The target is a helix-hairpin-helix domain-containing protein from Dysosmobacter sp.

Target sequence: MGKRIAAVMEALGIRQVSDLVGRDPEELYRQECLLKGFQEDRCALYVWRTAVYYAEHPEPEAEKLKWWHWKDRPYPPAKEGEQP

Starting minibinder: SPKIELYVLMLSLAAATVPKSPDDKAWLDEVRSIIRDIEEEVEKSGSKRIAREVKRRFRERIEDAEHFKEYSRERGDTRAAELIEAMIKLLKEQ

Predicted complex (target, then binder):
Amino acid sequence: MGKRIAAVMEALGIRQVSDLVGRDPEELYRQECLLKGFQEDRCALYVWRTAVYYAEHPEPEAEKLKWWHWKDRPYPPAKEGEQP
Amino acid sequence: SPKIELYVLMLSLAAATVPKSPDDKAWLDEVRSIIRDIEEEVEKSGSKRIAREVKRRFRERIEDAEHFKEYSRERGDTRAAELIEAMIKLLKEQ
């Protein structure tokens, strides 16, 4: 088992992918950075967005399983009509 | 398999969080350990369907890792790019 990654997962309360249902990727990223004592690269946030999306969608769209899809896109998506 | 799903996520997180520290071997050993855990779950299952699924998931992780490698190079982090390349080679050996 990868000790460093497993410690993060345990501290965030994630023992299986279904534990991600209803979790906020921004909060998961923030908590990870707090646990480590430094700010991780933002691609970690994009992976968390991918992971929560995957956990919440039994039939996921293939494009949305690519972490780089989430570079400029929040998950859950912004409300309809909101502008950047 | 819930365990395989968790371990696949851990591979993605490993690629996204390559440490700045000099212990490249420890990071690579962590990646190897996650891959081994996946292979152990496949063996425990005795299922050819699960084995084929895991091979597909590894190909998907290789695609992800290629993008992590390019991302690292664009940010000037050649050490991280080299470590990601090593991860890609490990995944291709499966």

Every structure and every change in binding described here is a computer prediction, and none has been measured.

We begin with L13I+R57F. L13, on the binder's first helix, rests against the target's I5, M9, V47 and W48, while R57, on the third helix, only grazes target Y54. Predicted affinity is essentially unchanged, so the starting design remains the parent sequence. The isoleucine keeps those partners except V47, which binder A16 picks up, and the phenylalanine finds no lasting contact. Trading one aliphatic side chain for another probably changes little here.

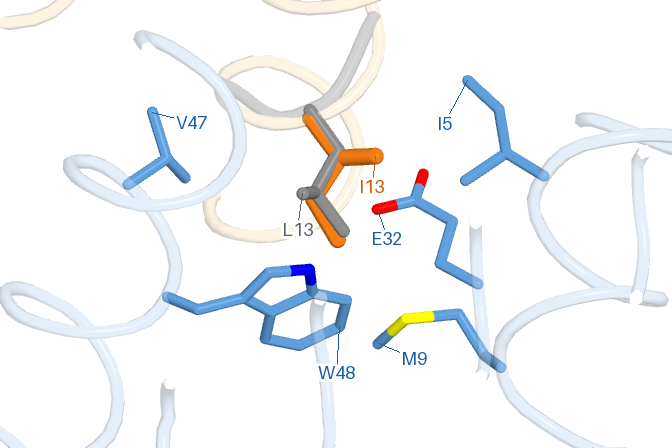
L13I among target I5, M9, V47 and W48, with the old side chain in gray, the new one in orange and the target's residues in blue. Only one of the repeated predictions is pictured each time, with dashes for its possible hydrogen bonds; only those that persist from model to model count as bonds in the text.

The next step is A16Y+E30L+S33T. Binder A16 lies against target C43 and A44. On the second helix, E30 touches target G2, R4 and I5 and hydrogen-bonds to the backbone of the last two, while S33 bonds to the backbone of target M1. This combination is expected to hurt badly, and it is dropped. No reliable bound structure emerges, so we have no new contacts to inspect. Tyrosine may be too large for the alanine's place, and leucine cannot make glutamate's hydrogen bonds, but we cannot separate the three substitutions.

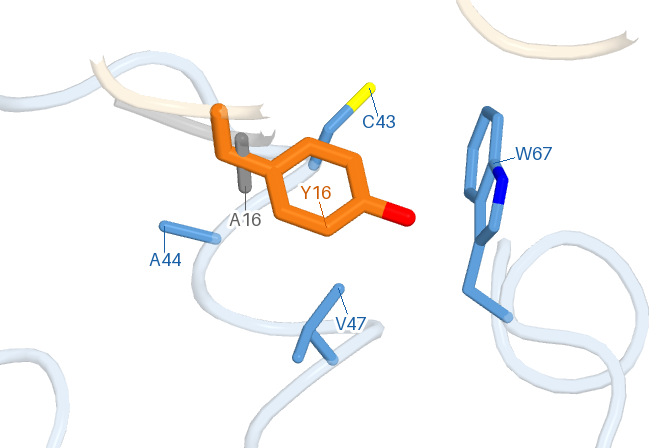
A16Y, shown with target C43, A44, V47 and W67.

Now take L6Y alone. This first-helix leucine touches the target's M9, R15 and Q16. Predicted affinity is higher, and L6Y enters the parent sequence. The tyrosine keeps those neighbors, adds target I14 and hydrogen-bonds to its backbone. The likely advantage is that a ring can cover more of this target loop while its hydroxyl reaches a polar group that leucine cannot use.

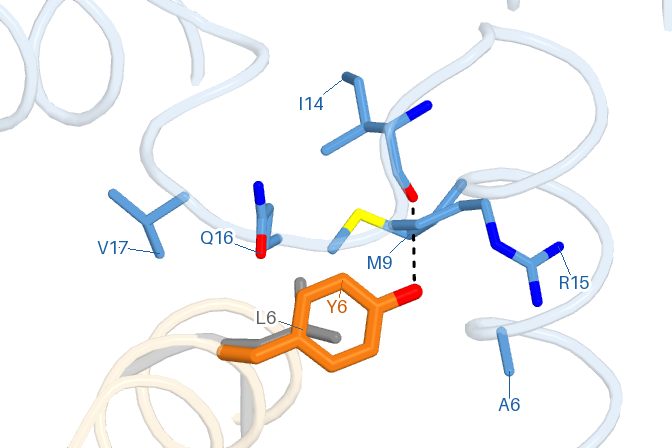
L6Y beside target M9, I14, R15 and Q16.

One turn along the helix comes L9F, at a leucine that contacts target M9. The substitution is expected to hurt, and the leucine stays. Phenylalanine reaches further, to target V47, W48 and A51, but binder L13 loses its hold on target I5, M9 and V47. The ring seems to gain its contacts at its neighbor's expense, perhaps because it crowds the hydrophobic surface they share.

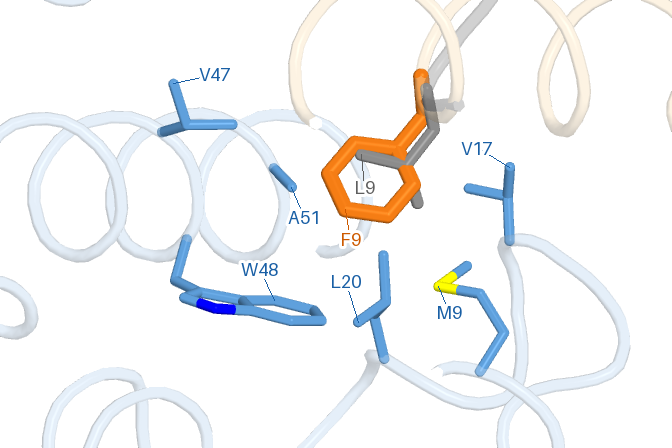
L9F with target M9, V47, W48 and A51.

D23E+E30A+E63D alters three acidic residues of the binder. D23, in a loop, only brushes target R4. E30 has a salt bridge to that arginine, a hydrogen bond to the backbone of target I5 and contact with G2, and E63, on the third helix, leans on target W68. Predicted affinity is much lower, so none of these is kept. E23 still hardly reaches R4, A30 touches only target M1, and the shorter D63 nearly lets go of W68. Losing the carboxylate at 30 is a plausible cause, since its negative charge suits both the arginine and the backbone amides at the start of a target helix, though it is not tested alone.

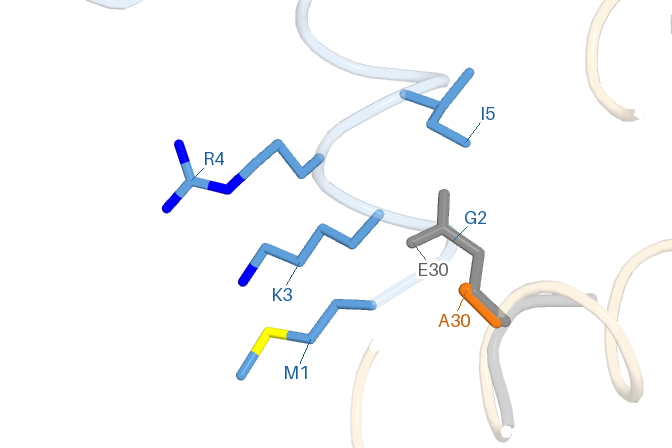
E30A near target M1, G2, R4 and I5.

With Y6H+A16E we return to the first helix, where Y6 covers target M9, I14, R15 and Q16 and bonds to the I14 backbone, and A16 meets target C43 and A44. The pair is expected to hurt a great deal, and the parent sequence stands. Histidine gives up I14 and bonds to the R15 backbone instead. Glutamate adds target V47, which puts a charge against a largely nonpolar patch with no salt bridge to compensate. Either change could be costly.

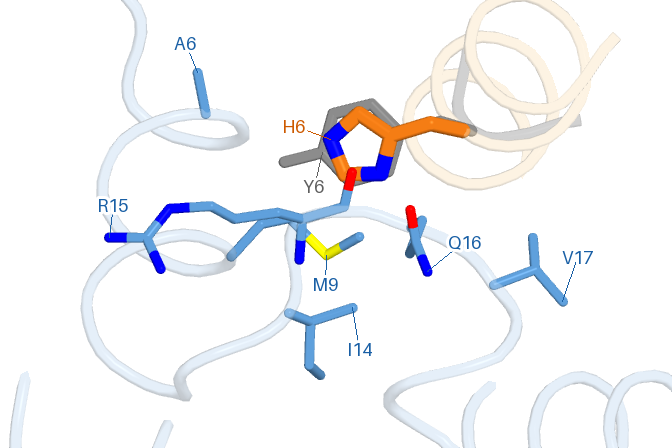
Y6H alongside target M9, I14, R15 and Q16.

Next is M10L+R36K. Binder M10 sits against target G2, I5 and A6, whereas R36, on the second helix, has no persistent contact. Here predicted affinity is higher, and both substitutions are carried forward. L10 settles against target I5 and M9, and K36 also stays clear of the target. Further along the binder, P19 now meets target D41 and K20 bonds to the backbone of target Q39, although the Y6 hydrogen bond disappears. A compact leucine may seat the helix better, but the lysine could contribute indirectly.

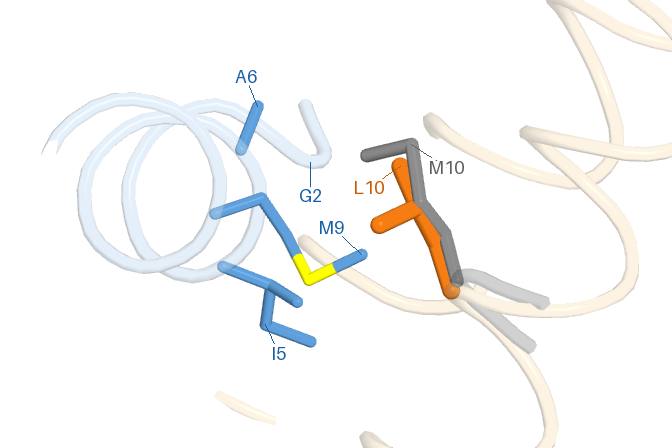
M10L with target G2, I5, A6 and M9.

L10W+H67Y then replaces that leucine, with its contacts to target I5 and M9, and a third-helix histidine lying against target W67 and W68. A much lower predicted affinity rules the pair out. Tryptophan adds target M1 and A6, and tyrosine keeps the histidine's partners. Binder Y6 regains its hydrogen bond while K20 loses its own. These contacts do not explain so large a drop, though the bulk of either ring may be hard to accommodate.

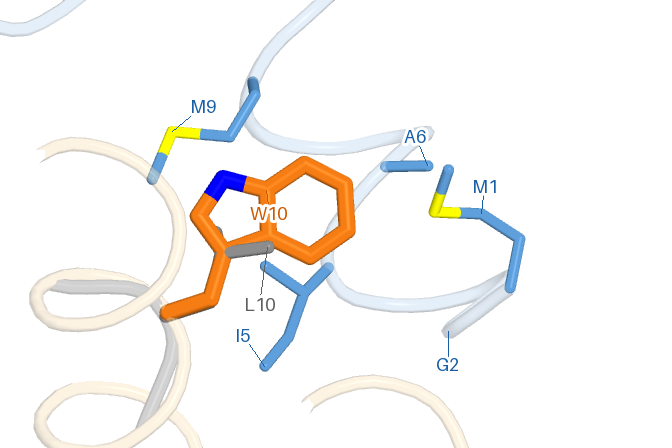
L10W next to target M1, I5, A6 and M9.

In L10M+L13W, binder L10 again starts against target I5 and M9, and L13 against target M9, V47 and W48. Predicted affinity holds about level, and we keep the existing parent sequence. The methionine touches target M1, I5 and A6. The tryptophan spreads across target I5, V8, M9, K36 and W48 and hydrogen-bonds to E32. Position 13 apparently has room for a large ring, yet the wider footprint brings no net gain, possibly because the return to methionine offsets it.

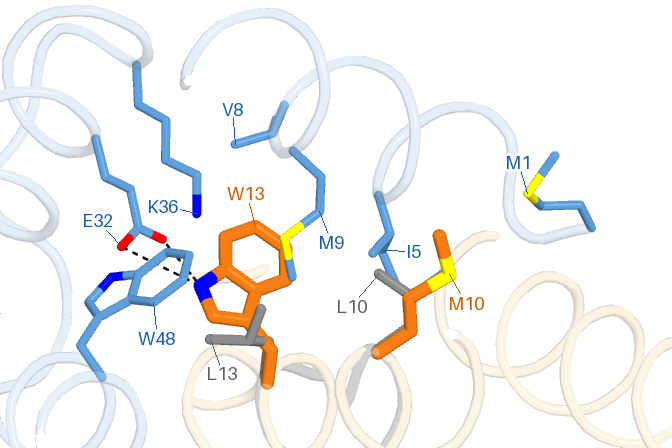
L13W and L10M with target M1, I5, V8, M9, E32, K36 and W48.

The following step is L13N+D64S+T78K. Binder L13 contacts target M9, V47 and W48. D64, on the third helix, touches target W67 and hydrogen-bonds to it through its own backbone, and T78, on the fourth, has no regular partner. Together these are expected to help, and all three join the parent sequence. Asparagine retains only M9, and K78 makes no lasting contact. Serine keeps the backbone bond and adds a side-chain hydrogen bond to W67. Meanwhile binder Y6 recovers its bond to target I14, and L10 and A16 gain target A6 and V47, respectively. A small, neutral hydroxyl may suit the tryptophan better than a carboxylate, or a less hydrophobic residue at 13 may let the helix resettle. We cannot assign the credit to any one substitution.

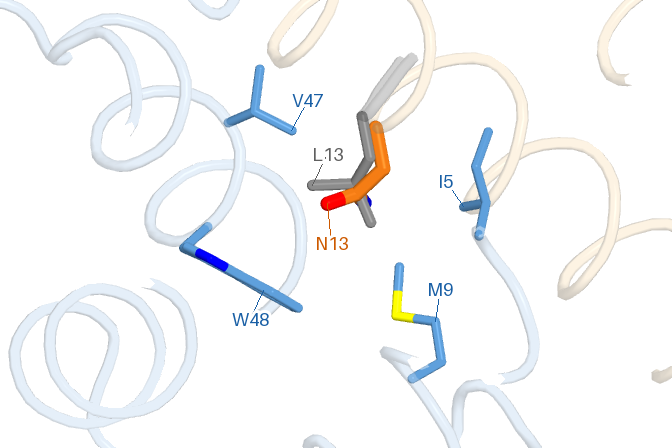
L13N facing target I5, M9, V47 and W48.

Y71N changes a third-helix tyrosine that hydrogen-bonds to target D41 and lies against C43 and W67. Predicted affinity is lower, so the tyrosine is retained. Asparagine touches only C43, and binder A16 loses its contact with that cysteine. Although the amide can form hydrogen bonds, it is probably too short to reach D41, and it has no ring to lay against W67.

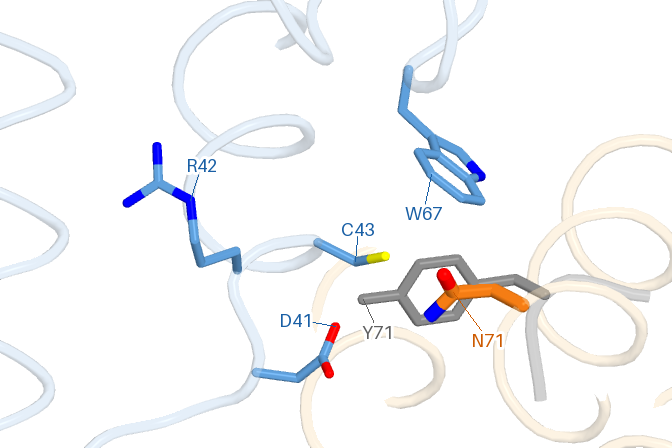
Y71N with target D41, C43 and W67.

Consider now L9Q+E30F+I34L. Binder L9 is nestled among target M9, V17 and L20, E30 bonds to the backbone of target R4 and touches I5, and I34, on the second helix, just skims I5. The set is expected to hurt severely and is discarded. Glutamine leaves the leucine's partners for target A51, phenylalanine rests on G2 and I5 without the hydrogen bond, and L34 has no dependable contact. Binder K20 and S64 also lose hydrogen bonds. The likely trouble is a double mismatch, with a polar group at a greasy site and a greasy ring where the target offers a polar backbone.

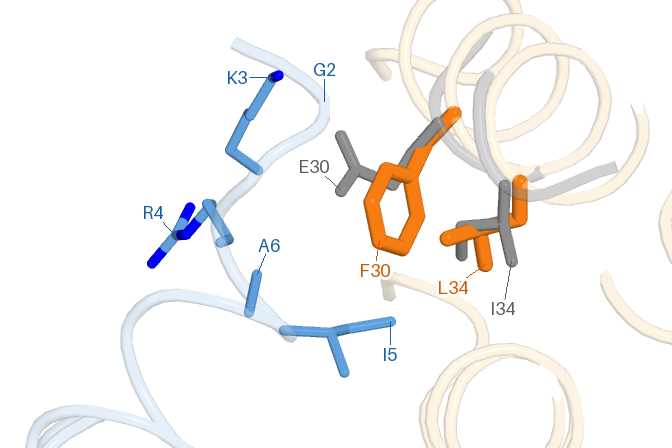
E30F and I34L near target G2, R4 and I5.

E5M+S64N involves two of the binder's hydrogen-bonding residues: E5, on the first helix, pairs with target Y54, and S64 with target W67. The result is a far lower predicted affinity, and neither substitution is adopted. Methionine still touches Y54 but forms no hydrogen bond. Asparagine keeps the backbone bond to W67 and extends to W68, yet loses the bond that serine's side chain made. The added surface contact probably cannot replace these polar interactions, though their separate shares are unknown.

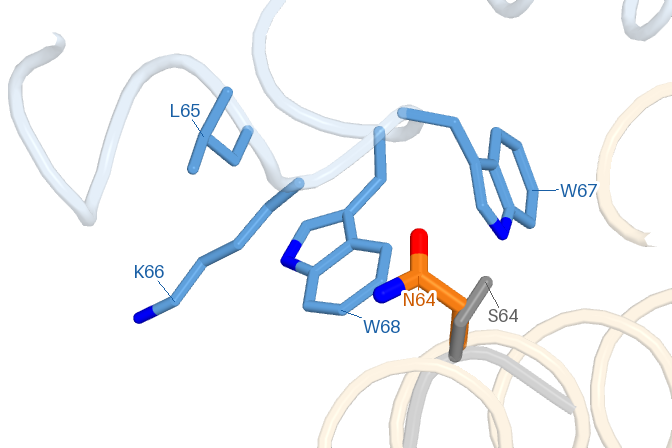
S64N beside target W67 and W68.

K20R is a conservative substitution at the end of the first helix, where lysine lies along target F38 and E40 and bonds to the Q39 backbone. It is expected to hurt, and we stay with lysine. Arginine preserves the hydrogen bond and the F38 contact but loses E40, and binder A16 and P19 come away from target C43 and D41. Since the charge is the same, shape is the likely issue, with the broad guanidinium group fitting this loop less well.

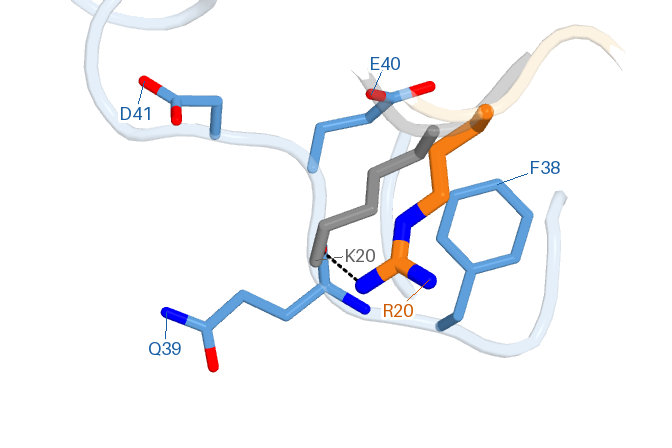
K20R at the target loop containing F38, Q39, E40 and D41.

Y7T+I34E changes two binder residues with little direct involvement. Y7, on the first helix, has no consistent target contact, and I34 only just reaches target I5. Predicted affinity turns out much lower, leaving the parent sequence in place. T7 likewise stays off the target, while E34 meets target M1 and G2 and bonds to the G2 backbone. The whole binder shifts, and its E5, N13 and A16 lose contact with target Y54, M9 and A44, respectively. The new bond may pull it out of position, or the original residues may support its own fold.

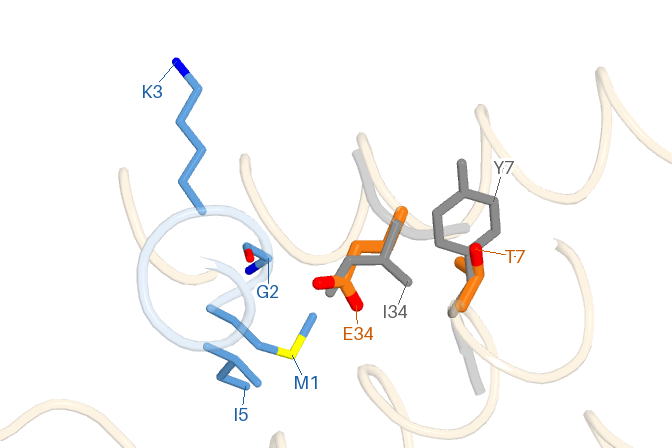
I34E and Y7T, shown with target M1, G2 and I5.

L10R replaces the binder leucine that now contacts target I5, A6 and M9. This substitution is expected to hurt and is not kept. Arginine still touches I5 and M9 but loses A6, while binder A16 and F68 lose target A44 and V47, respectively. Its long stem can make some nonpolar contact, but the charged tip probably finds nothing to pair with on this hydrophobic face.

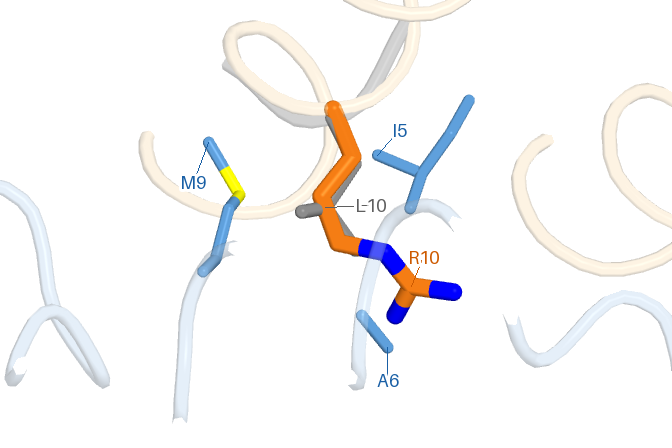
L10R against target I5, A6 and M9.

The best design overall is therefore the parent sequence carrying L6Y+M10L+L13N+R36K+D64S+T78K. Its predicted affinity is much higher than that of the starting design, and its interface is modelled with confidence.

Final sequence: SPKIEYYVLLLSNAAATVPKSPDDKAWLDEVRSIIKDIEEEVEKSGSKRIAREVKRRFRERIESAEHFKEYSRERGDKRAAELIEAMIKLLKEQ

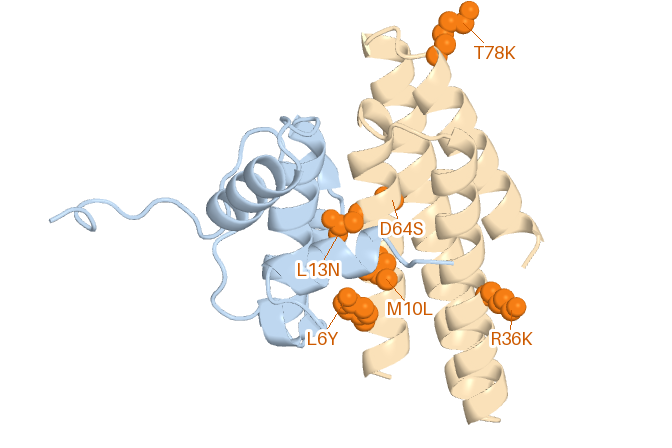
The whole final complex, with the target in pale blue, the binder in pale orange and the side chains that differ from the start as orange spheres.

So what does this target want from a binder? The predictions favor a first helix with leucines at 9 and 10 against the hydrophobic surface formed by target I5, A6, M9, V17 and L20. They also favor a tyrosine at 6 reaching the target's I14 loop and a lysine at 20 along its F38 to E40 loop. On the third helix, binder H67, F68 and Y71 gather around target W67, and tyrosine at 71, which also bonds to target D41, is preferred to asparagine. Position 13 appears permissive in both size and polarity.

With support only from combined substitutions, the predictions also favor a small alanine at 16, a serine at 64 to bond with target W67, and glutamates at 5 and 30 to bond with target Y54 and the backbone near R4. They argue against extra bulk at 9, a positive charge at 10, arginine at 20 and giving up those hydrogen bonds. A side chain that touches more of the target is not, for that reason alone, expected to bind it more tightly.